Reading an antibody interface on a Sporomusa STAS domain protein

The target, a STAS domain-containing protein from Sporomusa: MTLQIRSNEEKVDLLIEGDIYEEHAECLRDMTFSYARRGIKKLDIQLCSTYYISSKGKQCLRLMKDTLDGQGVQVLFKPKL

The starting antibody Fv: VH: QVQLQQSGADLVRPGASVKLSCTASGFTVSGYYMHWVKQRPEQGLEWIGRIFLRAGDIKYAPKFQDKATLTADTSSNTAYLQLSSLTSEDTAVYYCGRGWSLYSWGQGTTLTVSS VL: DIVMTQSQKLMSTSVGDRVSITCKASQIVFFLLAWYQQKPGQSPKPLIYLADTRHTGVPDRFTGSGSGTDFTLTINNVQSDDLADYFCLQYGSLPATFGAGTKLELK

Predicted complex (target, then binder):
């Protein structure tokens, strides 16, 4: 998996290339939680060349999104999970 | 209770190859990034590369591209670092590590390359 | 390769002091930075990841801060057990690269 980051004061774009397993989802969760603590309100996660997401990885990403939504932080996956 | 147990110290001759091992407990090696790091007193810590076996994802630092080969074996839950064409510059302590940010480390293996 | 500079090679301190160790990246690494403690004859012990997040079991007196290129590890109320070498690692760009280290010793 490779990661590219673009950000401004209010929004962060994460470009993810490759398949996503449990550790990748955990790392993305910890990063997005860190962005939320730093005041970011909007996170776009673009999945490029992602042909497989493990079931535990998908669960982790969904829980991450729900948690951040409850804190007023919008997380948008492109494409949708 | 994550643990990384590395193979014991090794003394080898120049020109030979060596394969260092790192056996994990508390997690399955194929589902995590496994890194290797070289440490020498004068050159500090140098990242060799990482492997994520389940995705077939292996990356090397350019300096180690022709020196190191990273593999892992799910059945023994062990990651390996093979070093080829050994020289005195390969004398170092080698660490394995787990996770994207290297959040668990083995105890290290001392490799001595001596003629 | 991204060069990580720890300009302070050696720092002298006293028990109870507050110490700040700096690390500067030659290029932006966002907050993908970790801190490690290493004592003679031991492997590095993880302290901080994501610039500001403590690993489990790391005392609250260790705090990390910074983003972009400039990072700081702060040790409040230094204890004798904190006397060690401290290294930063950037993992935002491959190859991952370490700082040369800062040794913390007693006055």
């Amino acid at each position: 998996m490779t990661l590219q980051i673009r950000s401004n004061e209010e929004k962060v774009d994460l470009l993810i290339e490759g398949d996503i397993y449990e550790e990748h989802a955990e790392c993305l969760r910890d990063m997005t939680f860190s962005y939320a603590r730093r005041g970011i309100k909007k996170l776009d996660i673009q999945l490029c060349s992602t042909y497989y997401i493990s079931s535990k990885g998908k669960q982790c990403l969904r829980l991450m999104k729900d948690t951040l939504d409850g804190q007023g932080v919008q997380v948008l996956f492109k494409p949708k999970l | 209770q994550v643990q990384l147990q590395q193979s014991g110290a090794d003394l080898v001759r120049p020109g030979a190859s060596v394969k260092l091992s790192c056996t994990a407990s508390g997690f399955t090696v194929s589902g995590y990034y496994m890194h290797w790091v070289k440490q020498r007193p004068e050159q500090g810590l140098e990242w060799i590369g990482r492997i994520f076996l389940r995705a077939g994802d292996i990356k090397y630092a350019p300096k180690f591209q022709d020196k190191a080969t990273l593999t892992a074996d799910t059945s023994s839950n062990t990651a390996y670092l093979q070093l080829s064409s050994l020289t005195s510059e390969d004398t170092a302590v080698y660490y394995c590590g787990r996770g994207w940010s290297l959040y668990s480390w083995g105890q290290g293996t001392t490799l001595t390359v001596s003629s | 390769d991204i060069v990580m500079t720890q300009s302070q090679k050696l720092m002298s301190t006293s028990v109870g002091d507050r110490v700040s160790i700096t690390c500067k990246a030659s290029q932006i690494v966002f907050f993908l930075l970790a801190w490690y403690q290493q004592k003679p004859g031991q492997s590095p012990k993880p302290l901080i990841y994501l610039a500001d997040t403590r690993h489990t079991g790391v005392p609250d007196r260790f705090t990390g801060s910074g983003s972009g290129t400039d990072f700081t590890l702060t040790i409040n109320n230094v204890q004798s057990d904190d006397l060690a070498d401290y290294f930063c690692l950037q993992y935002g760009s491959l190859p991952a690269t370490f700082g040369a280290g800062t040794k913390l010793e007693l006055k």

The site spans helical residues from Glu23 to Arg38, a strand bearing Leu3, Ile5 and Ser7, and loop residues Met1 and Tyr21. Antibody residues are marked HC (heavy chain) or LC (light chain) and numbered sequentially along each chain; unmarked residues are the target's. All structures and binding effects here are computed, not measured in a laboratory. Each mutant is compared with the parent, the best design so far.

What happens when HC Tyr32 goes to Ile and LC Leu32 to Gly? The pair is predicted to weaken binding. In CDR-H1, isoleucine rests against Glu23 as tyrosine does. In CDR-L1, glycine has no side chain to replace leucine's contact with Met31, and LC Phe31 leaves Ser34. Uncovering the hydrophobic methionine may be the cost.

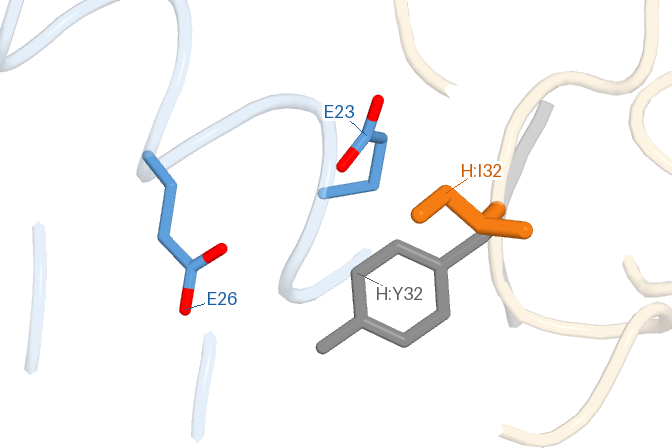
HC Tyr32 to Ile near Glu23 and Glu26, with the old side chain gray, the new one orange and target residues blue. Only one of the repeated predictions is pictured each time, with dashes for its possible hydrogen bonds; the description keeps to bonds found in a majority of the models.

How does the design fare with HC Phe52 to Leu and LC Tyr49 to Met? It is far less likely to bind, by the model. The CDR-H2 phenylalanine lies against Tyr21 and His24, whereas leucine keeps only His24. At the framework position, methionine only grazes Asp30, which tyrosine packs against. Hydrogen bonds to Glu26 and Tyr52 appear and one to Met1 goes. Either lost aromatic ring could be responsible.

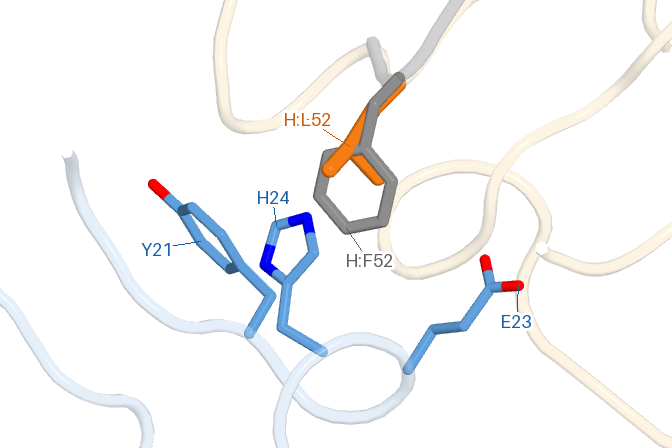
HC Phe52 to Leu near Tyr21, Glu23 and His24.

What follows from HC Asp57 to Arg with LC Leu50 to Ile? This mutant is computed to be strongly unfavorable. The CDR-H2 aspartate hydrogen-bonds to the Met1 backbone, while the longer, oppositely charged arginine finds no lasting partner. In CDR-L2, isoleucine keeps leucine's contacts with Asp30 and Met31, so the charge reversal is the likelier cause.

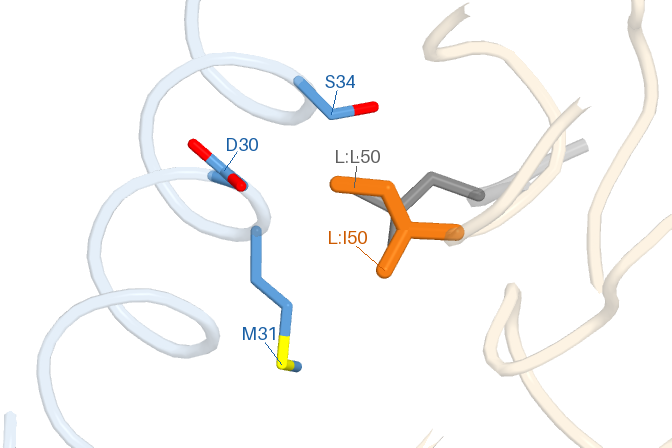
LC Leu50 to Ile near Asp30, Met31 and Ser34.

What is the effect of HC Ala55 to Asn and HC Trp100 to Phe? Predicted binding weakens. The CDR-H2 alanine brushes Tyr21, and asparagine merely brushes it and Asp19. In CDR-H3, phenylalanine retains tryptophan's backbone hydrogen bond to Glu23 and its packing with Met1 and Cys27, but misses Leu3. The smaller ring may fill this hydrophobic patch less well.

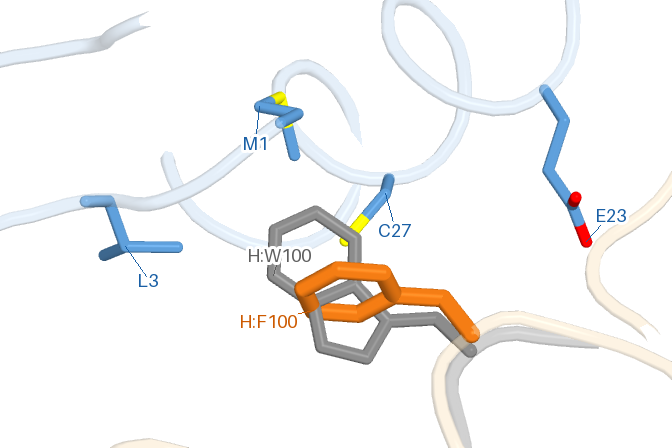
HC Trp100 to Phe near Met1, Leu3, Glu23 and Cys27.

Where do HC Tyr103 to Gly and LC Tyr49 to Phe leave the design? It is about as likely to bind, by the model, and the parent stays. Glycine gives up a CDR-H3 hydrogen bond to Glu23, while phenylalanine still lies against Asp30. Neither tyrosine hydroxyl appears essential.

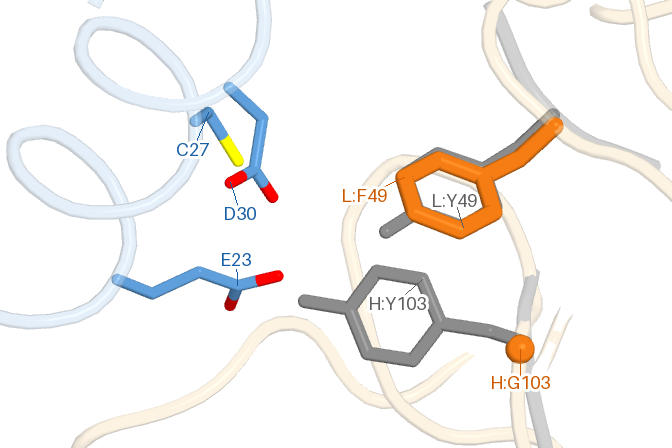
LC Tyr49 to Phe and HC Tyr103 to Gly near Glu23, Cys27 and Asp30.

What about HC Arg50 to Glu with LC Ala51 to Leu? The mutant is much less likely to bind, by the model, which cannot place it reliably on the target. In the parent, the CDR-H2 arginine only skims Met1 and the CDR-L2 alanine skims Arg38. Such faint contacts do not explain the result; reversed charge or added bulk might disturb the loops.

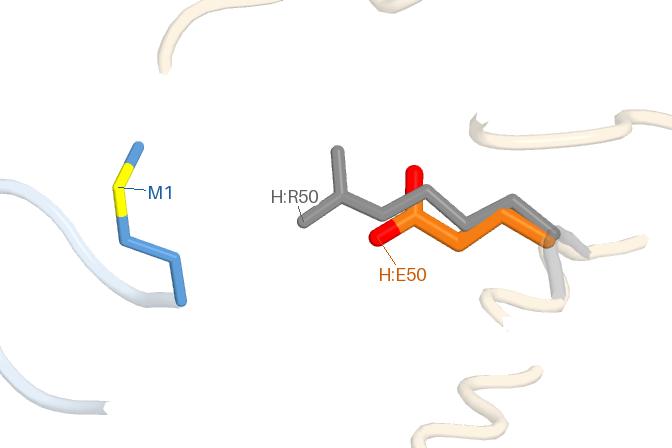
HC Arg50 to Glu near Met1, with the mutant laid onto the parent's pose.

How do LC Phe30 to Met and LC Phe31 to Met compare with the parent? Predicted binding is essentially unchanged, and neither change is kept. The first CDR-L1 methionine preserves contact with Ile5. The second keeps Tyr35 and Arg38 and trades Ser34 for Met31, which LC Leu32 releases. Flexible hydrophobic chains apparently can stand in for these rings.

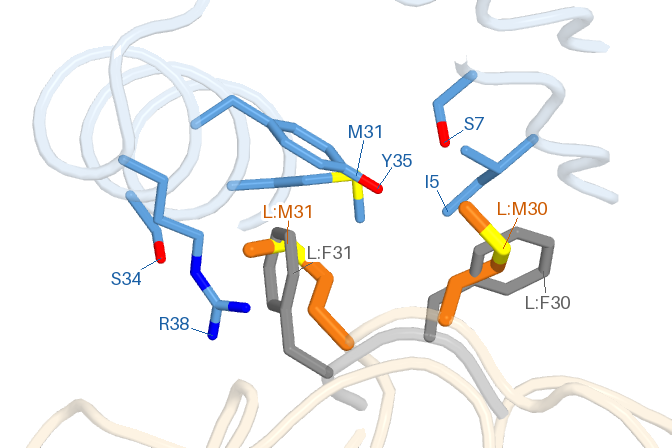
LC Phe30 to Met and LC Phe31 to Met near Ile5, Met31, Ser34, Tyr35 and Arg38.

What comes of HC Ala55 to Phe and LC Asp52 to Gln? They are predicted to weaken binding greatly, leaving no trustworthy bound arrangement. The CDR-L2 aspartate forms salt bridges with Arg37 and Arg38, which neutral glutamine cannot reproduce. That is a plausible cause, although phenylalanine could also crowd Tyr21, which alanine just reaches.

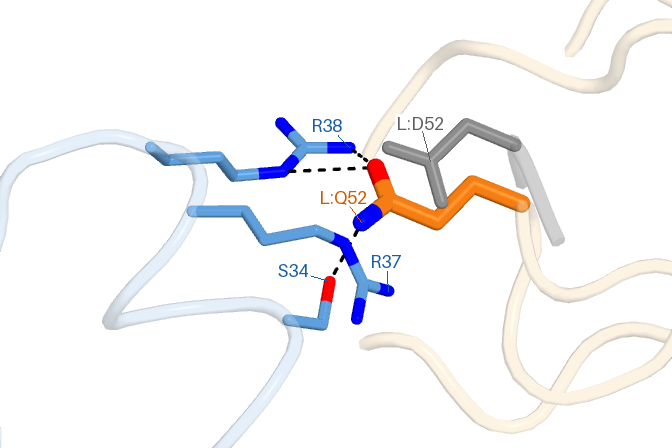
LC Asp52 to Gln near Ser34, Arg37 and Arg38.

How does the model judge HC Tyr33 to Leu with HC Gly99 to His? The combination is computed to be highly unfavorable, and its docking is uncertain. The CDR-H1 tyrosine packs against Glu23 and His24, hydrogen-bonding to the former through its backbone and also to the latter. Leucine lacks both ring and hydroxyl, while histidine adds bulk where the CDR-H3 glycine sits close to Glu23. Either could disrupt the fit.

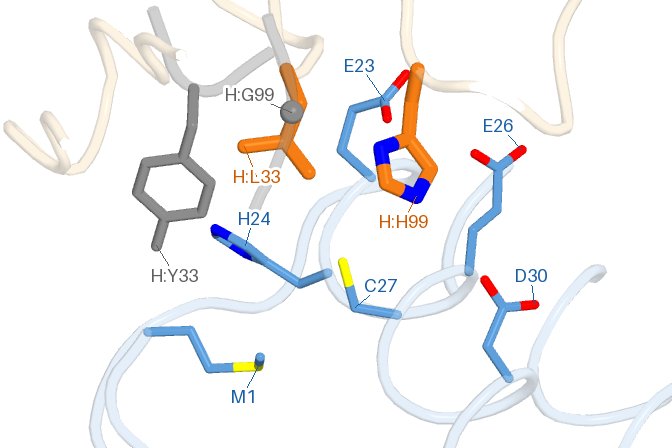
HC Tyr33 to Leu and HC Gly99 to His near Met1, Glu23, His24 and Cys27.

What results from HC Tyr103 to Glu and LC Leu32 to Phe? The pair is computed to be roughly neutral and is not carried forward. Glutamate, like glycine, drops the hydrogen bond to Glu23, again suggesting it is dispensable. Phenylalanine keeps Met31 and adds Ile5, but other residues lose contacts with Met1, Leu3 and Met31, perhaps cancelling any gain.

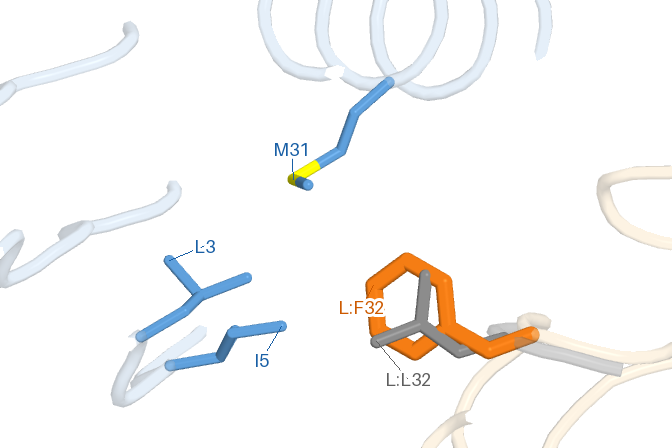
LC Leu32 to Phe near Leu3, Ile5 and Met31.

How does the mutant with HC Arg50 to Tyr and LC Phe31 to Tyr perform? Binding is predicted to weaken sharply. The HC tyrosine loses arginine's light touch on Met1, and HC Asp57 loses its bond there, hinting that arginine organizes this corner. The LC tyrosine keeps Tyr35 and Arg38 but not Ser34, and LC Leu32 leaves Met31.

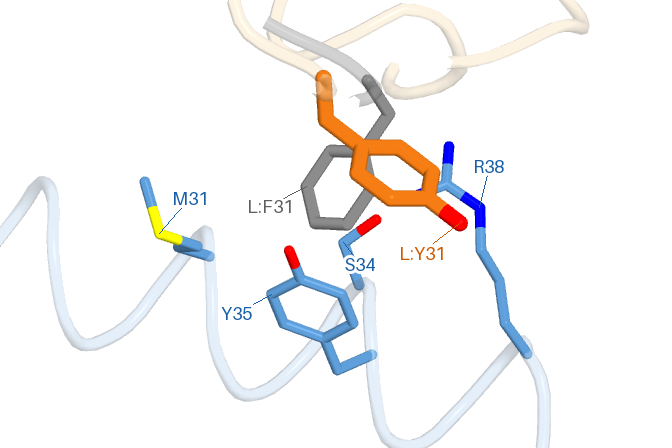
LC Phe31 to Tyr near Met31, Ser34, Tyr35 and Arg38.

What happens with HC Arg54 to Leu and LC Phe30 to His? The mutant is more likely to bind, by the model, and becomes the parent. In CDR-H2, leucine gives up arginine's salt bridge with Glu22 but still packs against Tyr21 and adds a backbone hydrogen bond to it. Histidine keeps the Ile5 contact. A closer fit at Tyr21 may outweigh the charge pair, though neither change is tested alone.

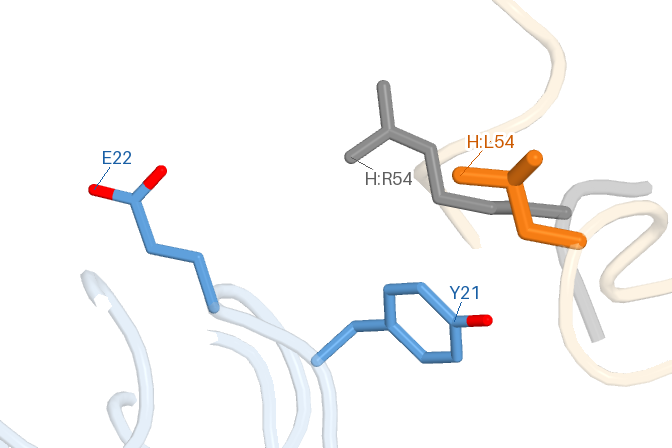
HC Arg54 to Leu near Tyr21 and Glu22.

What do LC Leu33 to Val and LC Gly92 to Leu bring? They are predicted to strengthen binding, and both pass into the new parent. Neither leucine nor valine at the CDR-L1 position holds any lasting target contact. In CDR-L3, however, leucine reaches Ile5 where glycine has nothing to offer. Extra hydrophobic cover on the strand is the likeliest explanation.

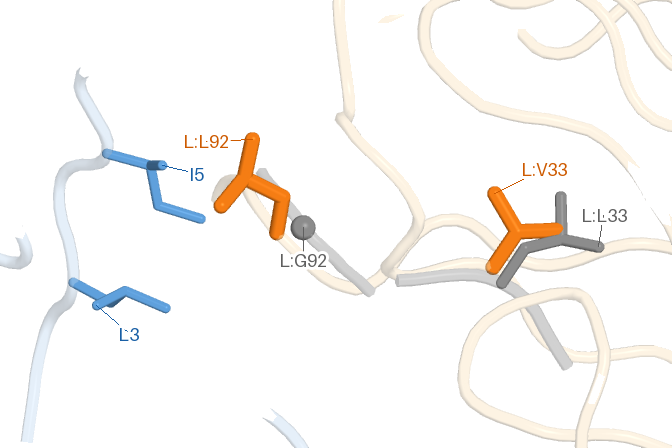
LC Gly92 to Leu and LC Leu33 to Val near Leu3 and Ile5.

What is the outcome of HC Arg50 to Gln with HC Trp100 to Glu? This pair is computed to be unfavorable. In the current parent, arginine hydrogen-bonds to the Met1 backbone, and glutamine does not. Glutamate preserves tryptophan's backbone bond to Glu23 and its contact with Cys27, but brings negative charge near an acidic helix face. Both changes could contribute.

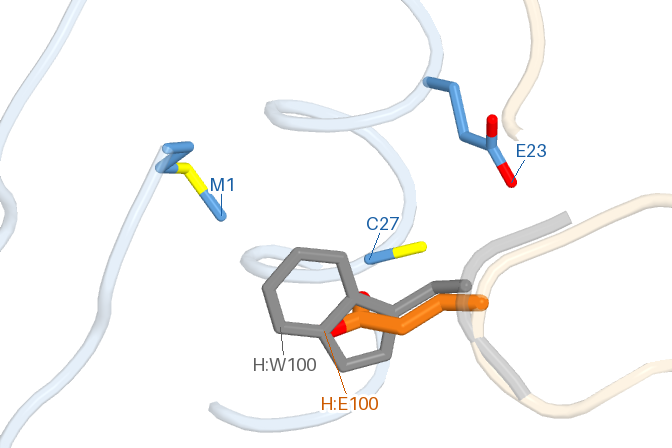
HC Trp100 to Glu near Met1, Glu23 and Cys27.

How do LC His30 to Phe and LC Leu50 to Thr play out? The mutant is less likely to bind, by the model. The restored phenylalanine contacts Ile5 just as histidine does. Threonine gains a hydrogen bond to Ser34 but forfeits leucine's packing on Asp30 and Met31 and its backbone bond to Arg38. A small polar side chain seems a poor exchange here.

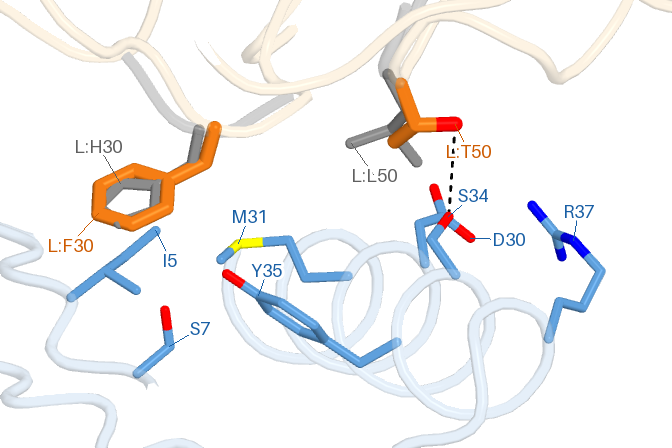
LC Leu50 to Thr and LC His30 to Phe near Ile5, Asp30, Met31 and Ser34.

What follows from HC Gly31 to His and LC Phe31 to Tyr? Predicted binding weakens, despite added hydrogen bonds elsewhere to Glu23 and the Ile5 backbone. In CDR-H1, histidine only grazes Glu23, as glycine does. Tyrosine again loses Ser34, but so does the tolerated methionine, so that loss alone is no explanation. The hydroxyl may simply fit poorly.

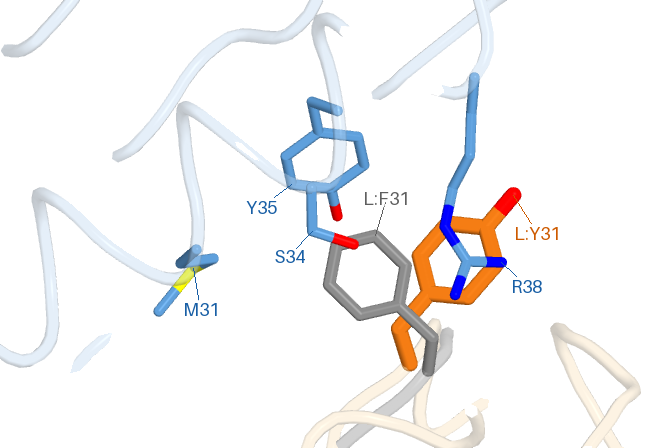
LC Phe31 to Tyr near Met31, Ser34, Tyr35 and Arg38.

The best design carries HC Arg54 to Leu, LC Phe30 to His, LC Leu33 to Val and LC Gly92 to Leu. By the model, it is far more likely to bind than the start, and its interface is predicted with confidence.

Its sequence: VH: QVQLQQSGADLVRPGASVKLSCTASGFTVSGYYMHWVKQRPEQGLEWIGRIFLLAGDIKYAPKFQDKATLTADTSSNTAYLQLSSLTSEDTAVYYCGRGWSLYSWGQGTTLTVSS VL: DIVMTQSQKLMSTSVGDRVSITCKASQIVHFLVAWYQQKPGQSPKPLIYLADTRHTGVPDRFTGSGSGTDFTLTINNVQSDDLADYFCLQYLSLPATFGAGTKLELK

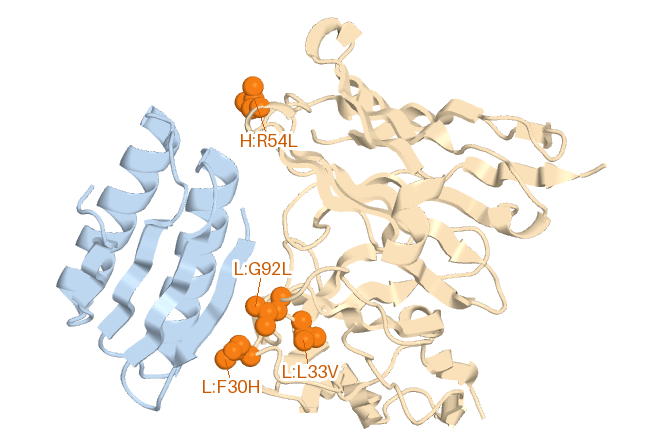
The final complex, with the target pale blue, the antibody pale orange and side chains that differ from the start as orange spheres.

What does this target want from a binder? Since every mutant pairs its changes, single-position preferences are inferences. The predictions favor aromatic HC Tyr33 and HC Phe52 around His24, HC Leu54 and small HC Ala55 beside Tyr21, HC Trp100 over Cys27, and HC Arg50 and HC Asp57 at the Met1 backbone. They also favor acidic LC Asp52 facing Arg37 and Arg38, and hydrophobic side chains at LC 31 against Tyr35, LC 32 and LC 50 against Met31, and LC 92 against Ile5. HC 103 and LC 30 appear more forgiving.

The predictions argue against replacing HC Arg50, reversing the charge at HC 57, neutralizing LC Asp52, shrinking the residues that cover Met31 or Cys27, removing the rings at HC 33, HC 52 or LC 49, and putting tyrosine at LC 31. An added hydrogen bond does not by itself make a design more likely to bind, by the model.